Designing a minibinder against an archaeal RelE/ParE toxin

The target is an archaeal RelE/ParE family toxin from a type II toxin-antitoxin system.

Target sequence: MYKVVFTAKARKQLVELPRPVAKRIVEKVEELAMDPFSQDIKKLAGMAFYRLRVGDYRIIFDMKNDELLVLIIKVGHRKEIYK

Starting binder sequence: MTQSEAIDLVNRAVREQGPEAGLRVLEALFERFKRNPSFFRPEPDQPPPDPEQEEDAYWGFRALMDRLRDRYGLNQ

In silico complex, binder last:
Amino acid sequence: MYKVVFTAKARKQLVELPRPVAKRIVEKVEELAMDPFSQDIKKLAGMAFYRLRVGDYRIIFDMKNDELLVLIIKVGHRKEIYK
Amino acid sequence: MTQSEAIDLVNRAVREQGPEAGLRVLEALFERFKRNPSFFRPEPDQPPPDPEQEEDAYWGFRALMDRLRDRYGLNQ
């Protein structure tokens, strides 16, 4: 089972979301920590990052297997690509 | 170039010239991607492009910039 840590910026991004959305994301991240391969994840090409999809939201994280750590780097809505 | 090759350039700049130089390279590459999302060639050994590829690249670059800024104290 992995430990979940949010970077300061990712934590700020999370608390800025509507409470029900933030709760759903936290629940999915905790499920990810228990069984990463049961989740809708994709490794990002050329990077040591993965993407977890939660509805219209994307969670970018690093998974450090030697430390059993899931580090949440970024949380955002998919529509941010239009900004 | 491929996205992997672009990230290699960023990593090399960080290693050889420091994290500020790496961030400048990353920002320049991201600006090119924003002007032309097809700027990066498909990765070798990857399936044909799908609608998520541009979205994934966007998130990857944004996350990497956030991490470099946070890790090395290079806030805007």
């Amino acid at each position: 089972m992995y430990k979940v840590v949010f970077t300061a910026k990712a934590r700020k991004q999370l608390v800025e979301l509507p409470r029900p959305v933030a709760k759903r994301i936290v629940e999915k991240v905790e499920e990810l920590a228990m069984d990463p391969f049961s989740q809708d994840i994709k490794k990002l090409a050329g990077m040591a990052f993965y993407r977890l999809r939660v509805g219209d939201y994307r969670i970018i994280f690093d998974m450090k297997n030697d430390e059993l750590l899931v580090l949440i780097i970024k949380v955002g809505h998919r529509k941010e690509i239009y900004k | 170039m491929t996205q992997s090759e672009a990230i290699d350039l960023v990593n090399r700049a960080v290693r050889e010239q420091g994290p500020e130089a790496g961030l400048r390279v990353l920002e320049a590459l991201f600006e090119r991607f924003k002007r032309n999302p097809s700027f990066f060639r498909p990765e070798p050994d990857q399936p044909p492009p799908d609608p998520e590829q541009e979205e994934d690249a966007y998130w990857g670059f944004r996350a990497l910039m956030d991490r470099l800024r946070d890790r090395y104290g290079l806030n805007q």

All structures here, and the binding outcomes drawn from them, are computed rather than measured.

What happens if we make W59F, in the binder's third helix?

Prediction: A predicted gain, and the substitution is carried forward. Phe59 keeps the tryptophan's packing against target Arg58, Ile60, Lys74, Gly76, Arg78 and Glu80, though in this model it lets go of His77 and Ile81. The smaller ring may sit more comfortably on this patch.

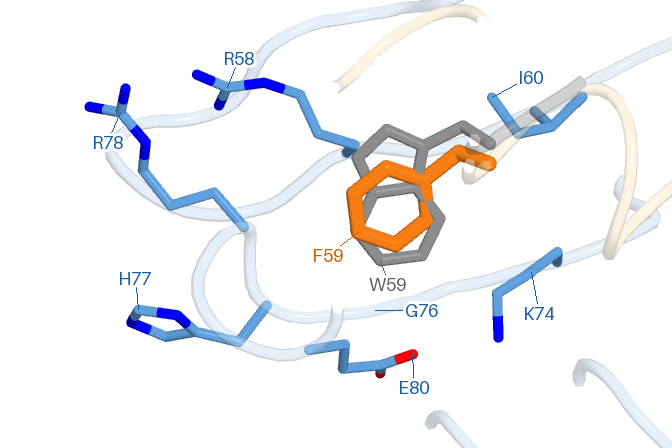
W59F beside target Arg58, Ile60 and Lys74, with the old side chain gray, the new one orange and target residues blue. Here and below, any dashes link polar atoms that lie close in one sampled model; the text goes by what most predictions agree on, which may be fewer bonds.

How about I7V and V14I in the first helix, with P51E in the third?

Prediction: Essentially no change in predicted binding, so the best design so far stands. Binder Ile7 rests on target Gly46 and Met47, which the shorter valine only grazes, and the other two positions make no lasting contact. Contacts gained along the third helix may offset that loss.

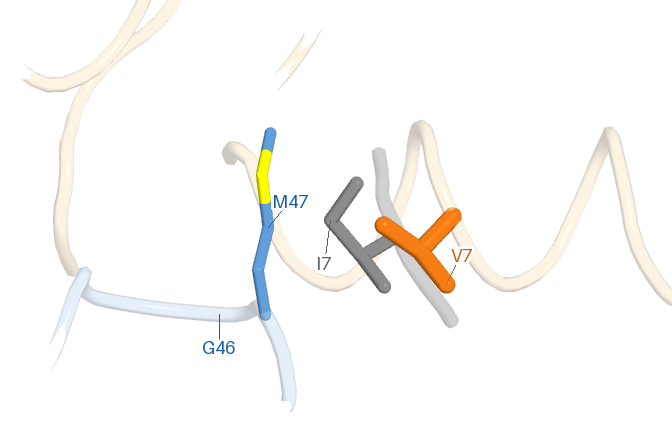
I7V beside target Gly46 and Met47.

What if the loop substitutions E43K and Q46G accompany F59W?

Prediction: This candidate is predicted to bind worse and is dropped. Both loop positions lose touch with target Ala45, while Trp59 covers much the same patch as phenylalanine. The result agrees with the earlier preference for Phe59, although the loop may share the blame.

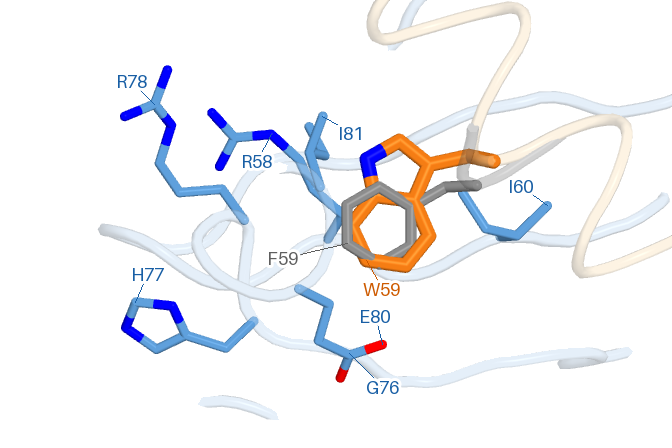
F59W beside target Arg58, Ile60 and His77.

Suppose Q46G comes instead with S4A and R62A, in the first and third helices?

Prediction: The trio is predicted to boost binding and is kept. Binder Ala4 gives up serine's hydrogen bond to the backbone of target Gly46, and the changed loop position again leaves target Ala45. Binder Arg62 holds a positive charge near target Lys9 and Lys74, whereas alanine packs against Lys74 without one. Relief of repulsion is a plausible cause, but no candidate isolates it.

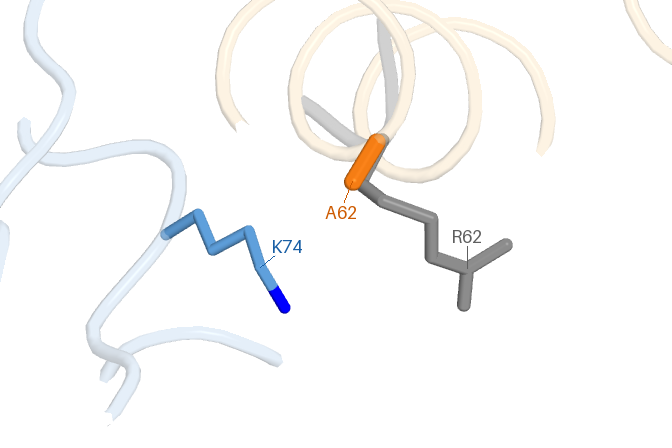
R62A beside target Lys74.

What does R67L do, further along the third helix?

Prediction: Predicted binding holds level, and Arg67 stays. Leucine keeps the arginine's contact with target Ile73 and adds Phe49. The arginine's hydrocarbon stem may already serve this greasy surface well enough.

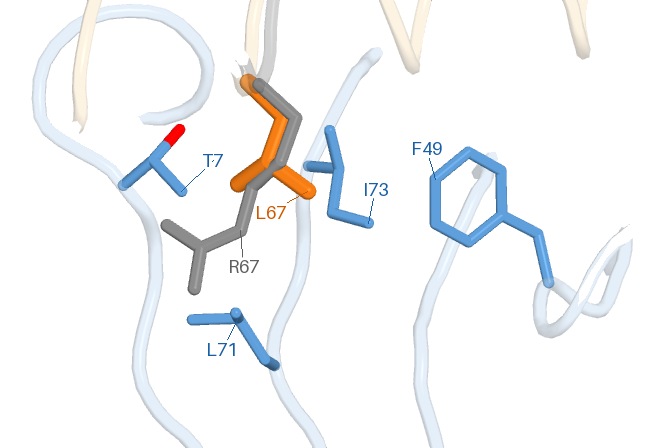
R67L beside target Phe49 and Ile73.

And Q3M, at the start of the first helix?

Prediction: The candidate is predicted to bind better and becomes the best design so far. Glutamine only brushes target Ala45, while methionine lies against both Ala45 and Met47. A flexible, nonpolar side chain seems suited to this hydrophobic target loop.

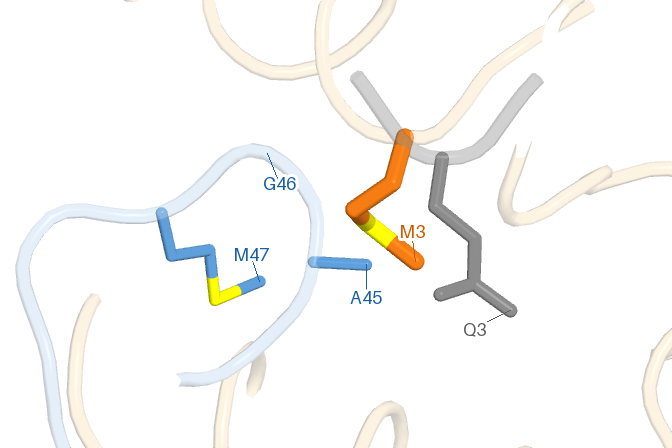
Q3M beside target Ala45, Gly46 and Met47.

How do Q53K, A57W and A63V fare together in the third helix?

Prediction: A large predicted loss, with no reliable placement of the binder, so none is kept. Beforehand, binder Gln53 and Ala57 skim target Lys42 and Met47, respectively, and binder Ala63 nestles against target Phe49, Ile60 and Lys74. Repulsion between lysines or crowding by either larger hydrophobic residue could be responsible.

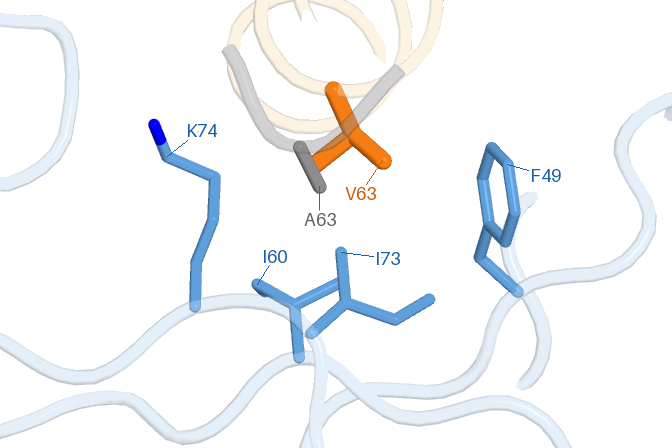
A63V with target Phe49, Ile60, Ile73 and Lys74.

What follows from D56N, in the same helix?

Prediction: It is predicted to diminish binding, so Asp56 remains. Asparagine still leans on target Leu44 but forfeits the salt bridges to Lys42 and Arg51. Since the two side chains are nearly the same size, the negative charge is probably what matters.

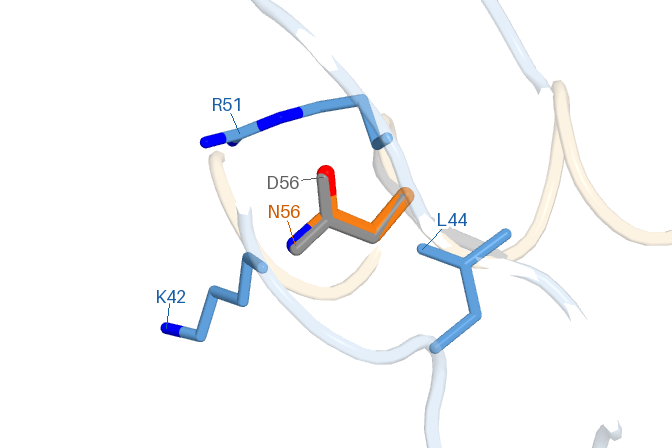
D56N beside target Lys42, Leu44 and Arg51.

What would you expect from F61D, midway along that helix?

Prediction: The candidate is predicted to bind far worse and is discarded. No dependable bound arrangement emerges, and Phe61's faint contact with target Met47 does not explain why. Perhaps the ring supports the binder's own fold in a way that a charged residue cannot.

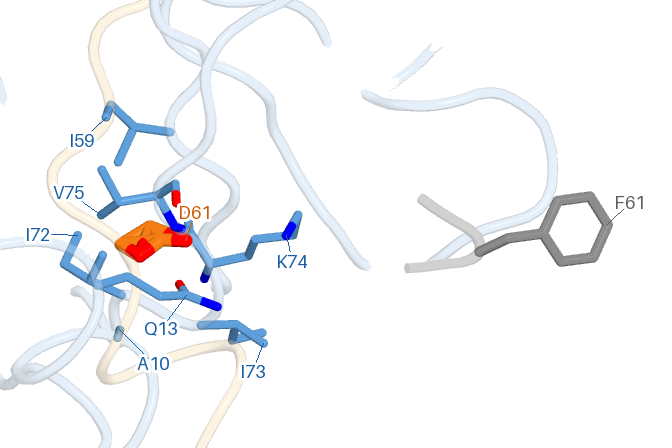
F61D laid onto the earlier design's pose, with target Ile73, Lys74 and Val75 among the residues drawn.

Where does D70E, late in the third helix, leave us?

Prediction: About where we were in predicted binding, and Asp70 stays. Aspartate has no steady partner, while the longer glutamate reaches target Thr7 and hydrogen bonds to the backbone of Ala8. New contacts do not always bring a predicted gain.

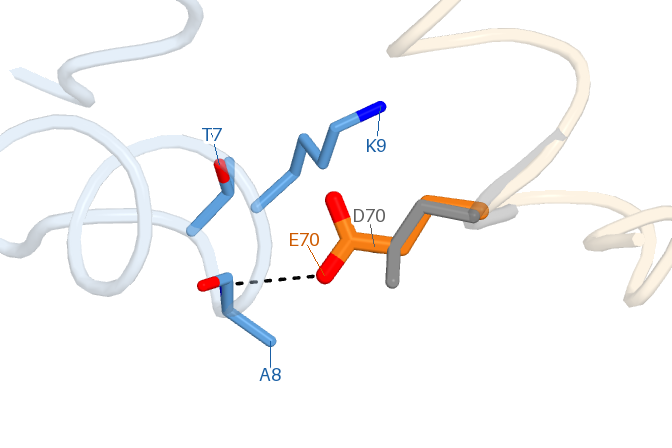
D70E beside target Thr7, Ala8 and Lys9.

What comes of combining E55D, D56I and Y58F in the third helix?

Prediction: A steep predicted loss, and the set is rejected. The binder has no convincing position on the target. Originally, its Glu55 pairs with target Arg58 and Arg78, its Asp56 with target Lys42 and Arg51, and its Tyr58 hydrogen bonds to the backbone of target Glu80. Shortening one acid, removing another and deleting a hydroxyl could each weaken this network.

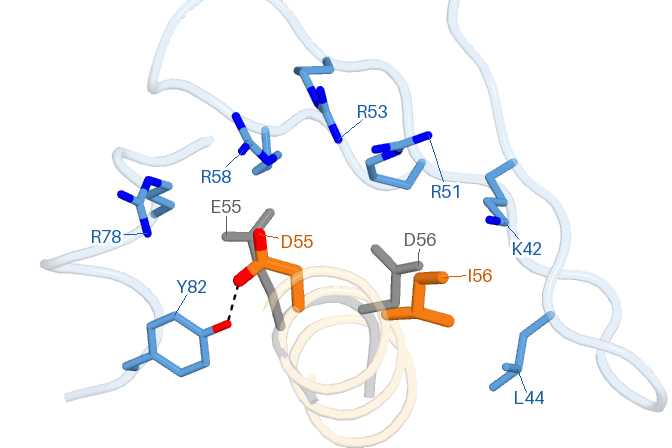
E55D and D56I with target Lys42, Arg51, Arg58 and Arg78.

How does that helix respond to E52P with L64F?

Prediction: The pair is predicted to diminish binding greatly and is left behind. The modelled complex becomes uncertain. Proline removes the acid that bridges to target Lys42 and Arg51 and may disturb the helix, while phenylalanine may crowd target Phe49, where binder Leu64 rests. Their effects cannot be separated.

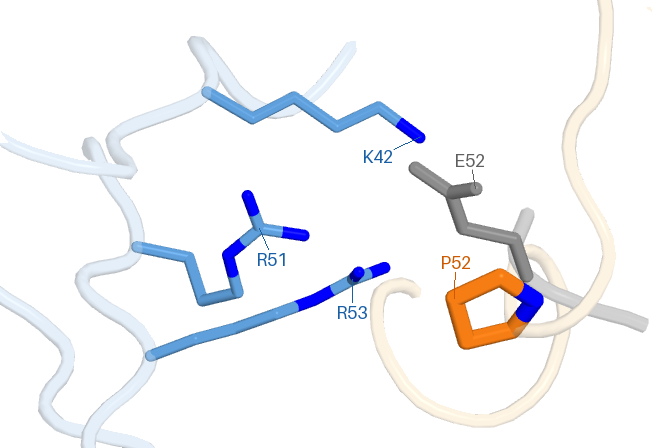
E52P with target Lys42, Arg51 and Arg53.

What about N75P, in the binder's tail?

Prediction: This is predicted to boost binding, and Pro75 joins the best design so far. Neither residue holds a contact with the target, so the interface offers no explanation. Proline might help by restricting the tail's motion.

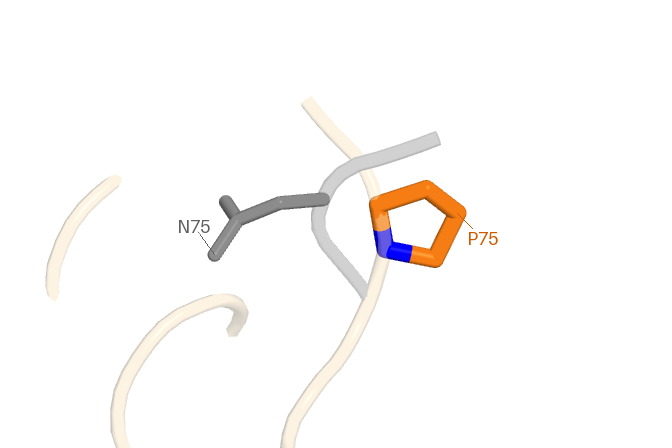
N75P, with no target residue close enough to draw.

What is the effect of I7A in the first helix plus F59I in the third?

Prediction: A large predicted loss, and neither is retained. Binder Ala7 loses isoleucine's packing on target Met47. Binder Ile59 still meets target Arg58, Ile60 and Ile81, but no longer Lys74, Gly76, His77, Arg78 or Glu80. A branched side chain seems unable to cover the ring's footprint, though both substitutions may contribute.

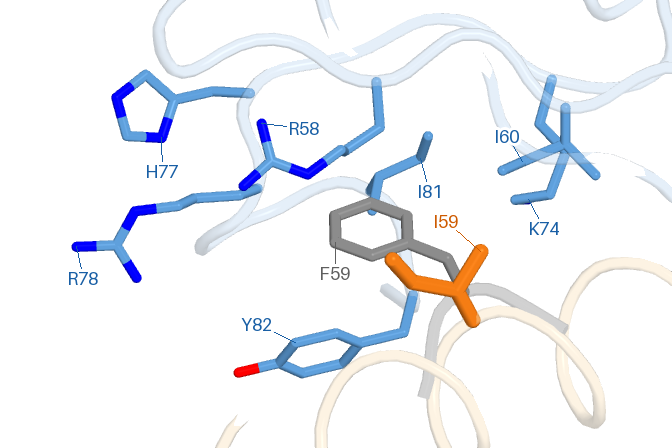
F59I beside target Arg58, Ile60 and Ile81.

Suppose the third helix takes E52R, D56A and L64K?

Prediction: This candidate is predicted to bind much worse and is set aside. It cannot be placed with confidence. Both acids that pair with target Lys42 and Arg51 are gone, one reversed in charge, and lysine replaces the leucine against target Phe49. Each change plausibly clashes with the local chemistry.

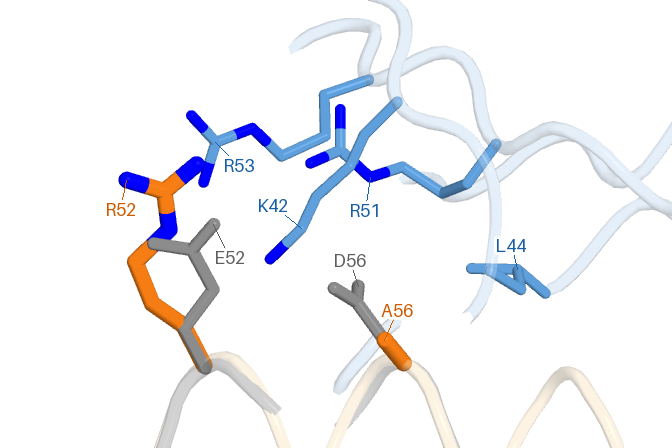
D56A and E52R laid onto the earlier design's pose, with target Lys42, Leu44, Arg51 and Arg53.

How do the neighbouring third-helix substitutions A62S and A63L turn out?

Prediction: Together they are predicted to diminish binding sharply, so both alanines stay. Binder Ser62 hydrogen bonds to target Lys74, while Leu63 keeps target Phe49 but trades Ile60 and Lys74 for Met47 and Ile73. Binder Phe59 and Leu64 also lose contacts. As in the candidate containing A63V, extra bulk may be the trouble, but neither enlargement is tested alone.

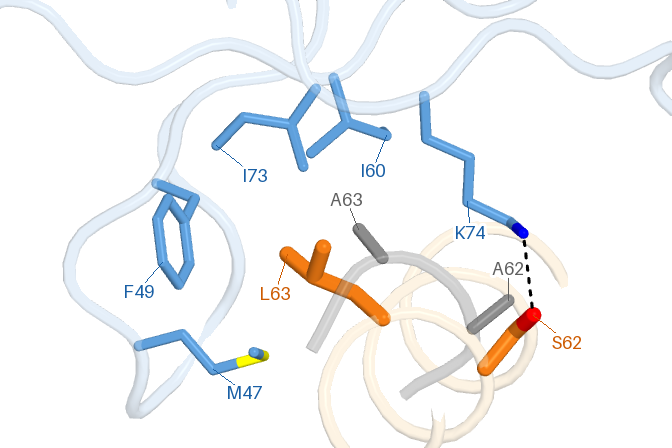
A63L and A62S beside target Phe49, Ile60 and Lys74.

What does F59Y do at the central ring?

Prediction: A large predicted loss, so Phe59 remains. Tyrosine hydrogen bonds to the backbone of target His77 and Arg78, yet stops packing against His77, Glu80 and Ile81. Accommodating the hydroxyl and stripping away its water may cost more than those bonds return.

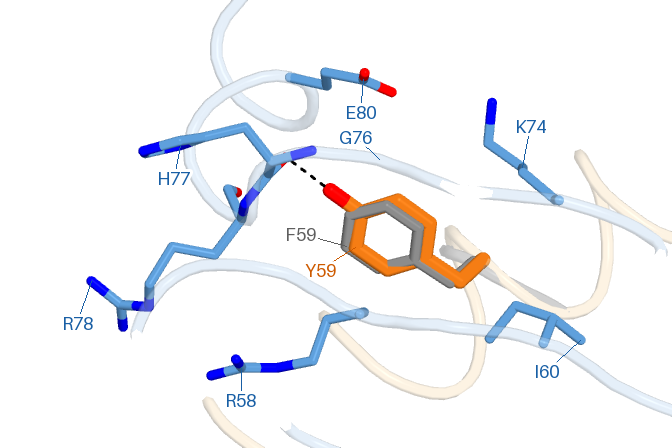
F59Y beside target His77, Arg78 and Glu80.

And P42A, in the loop before the third helix?

Prediction: No appreciable shift in predicted binding, and Pro42 is retained. Either residue merely grazes target Ala45, suggesting that little depends on this contact.

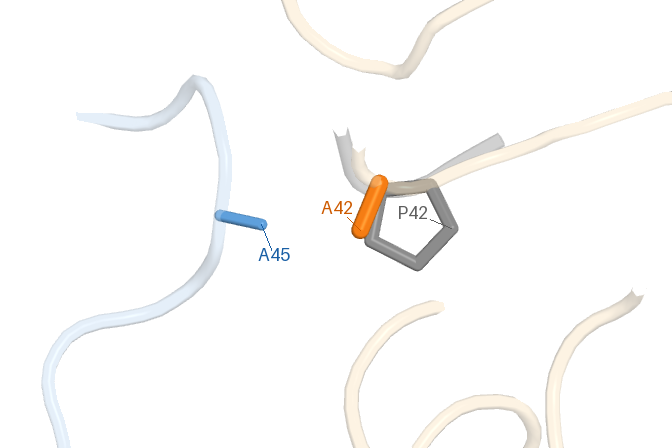
P42A beside target Ala45.

What happens with T2S, near the binder's amino terminus, and I7T in the first helix?

Prediction: The candidate is predicted to bind better, and both substitutions are kept. Position 2 has no stable target contact either way. Binder Thr7 exchanges isoleucine's packing on target Met47 for a hydrogen bond to the backbone of target Gly46, while binder Phe61 settles against that methionine. This rearrangement may explain the result, though T2S cannot be excluded.

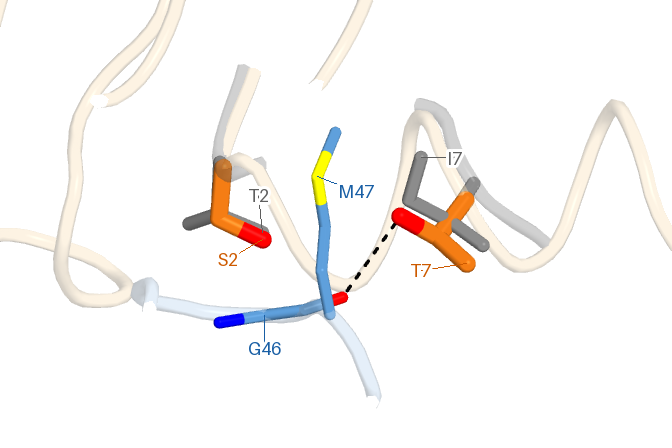
I7T and T2S with target Gly46 and Met47.

That candidate is the best overall and is predicted to bind far better than the starting design, with a confidently modelled interface. It carries T2S, Q3M, S4A, I7T, Q46G, W59F, R62A and N75P.

Final binder sequence: MSMAEATDLVNRAVREQGPEAGLRVLEALFERFKRNPSFFRPEPDGPPPDPEQEEDAYFGFAALMDRLRDRYGLPQ

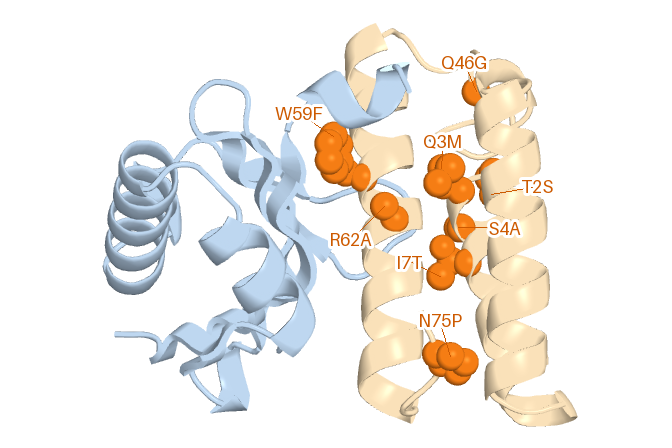
The final complex, with the target pale blue, the binder pale orange and side chains that differ from the start as orange spheres.

So what does this target want from a binder? The predictions favor an interface carried by the third helix, with acids facing the target's basic residues: binder Glu52 and Asp56 toward target Lys42 and Arg51, binder Glu55 toward target Arg58 and Arg78, and binder Asp66 toward target Lys9. Of these, only Asp56 is tested alone. At binder position 59 they favor phenylalanine over tryptophan, tyrosine and, less directly, isoleucine. Phe61 is also worth keeping.

Combined substitutions suggest small residues at binder positions 62 and 63, and leucine at 64 against target Phe49. Near the target loop from Ala45 to Met47, the predictions favor methionine at binder position 3 and possibly threonine at 7. Away from the interface, they favor proline at 75. They argue against removing the bridging acids, adding a hydroxyl to the ring at 59 or putting an acid at 61 and, more tentatively, against bulk at 63 or positive charge beside the target's lysines and arginines.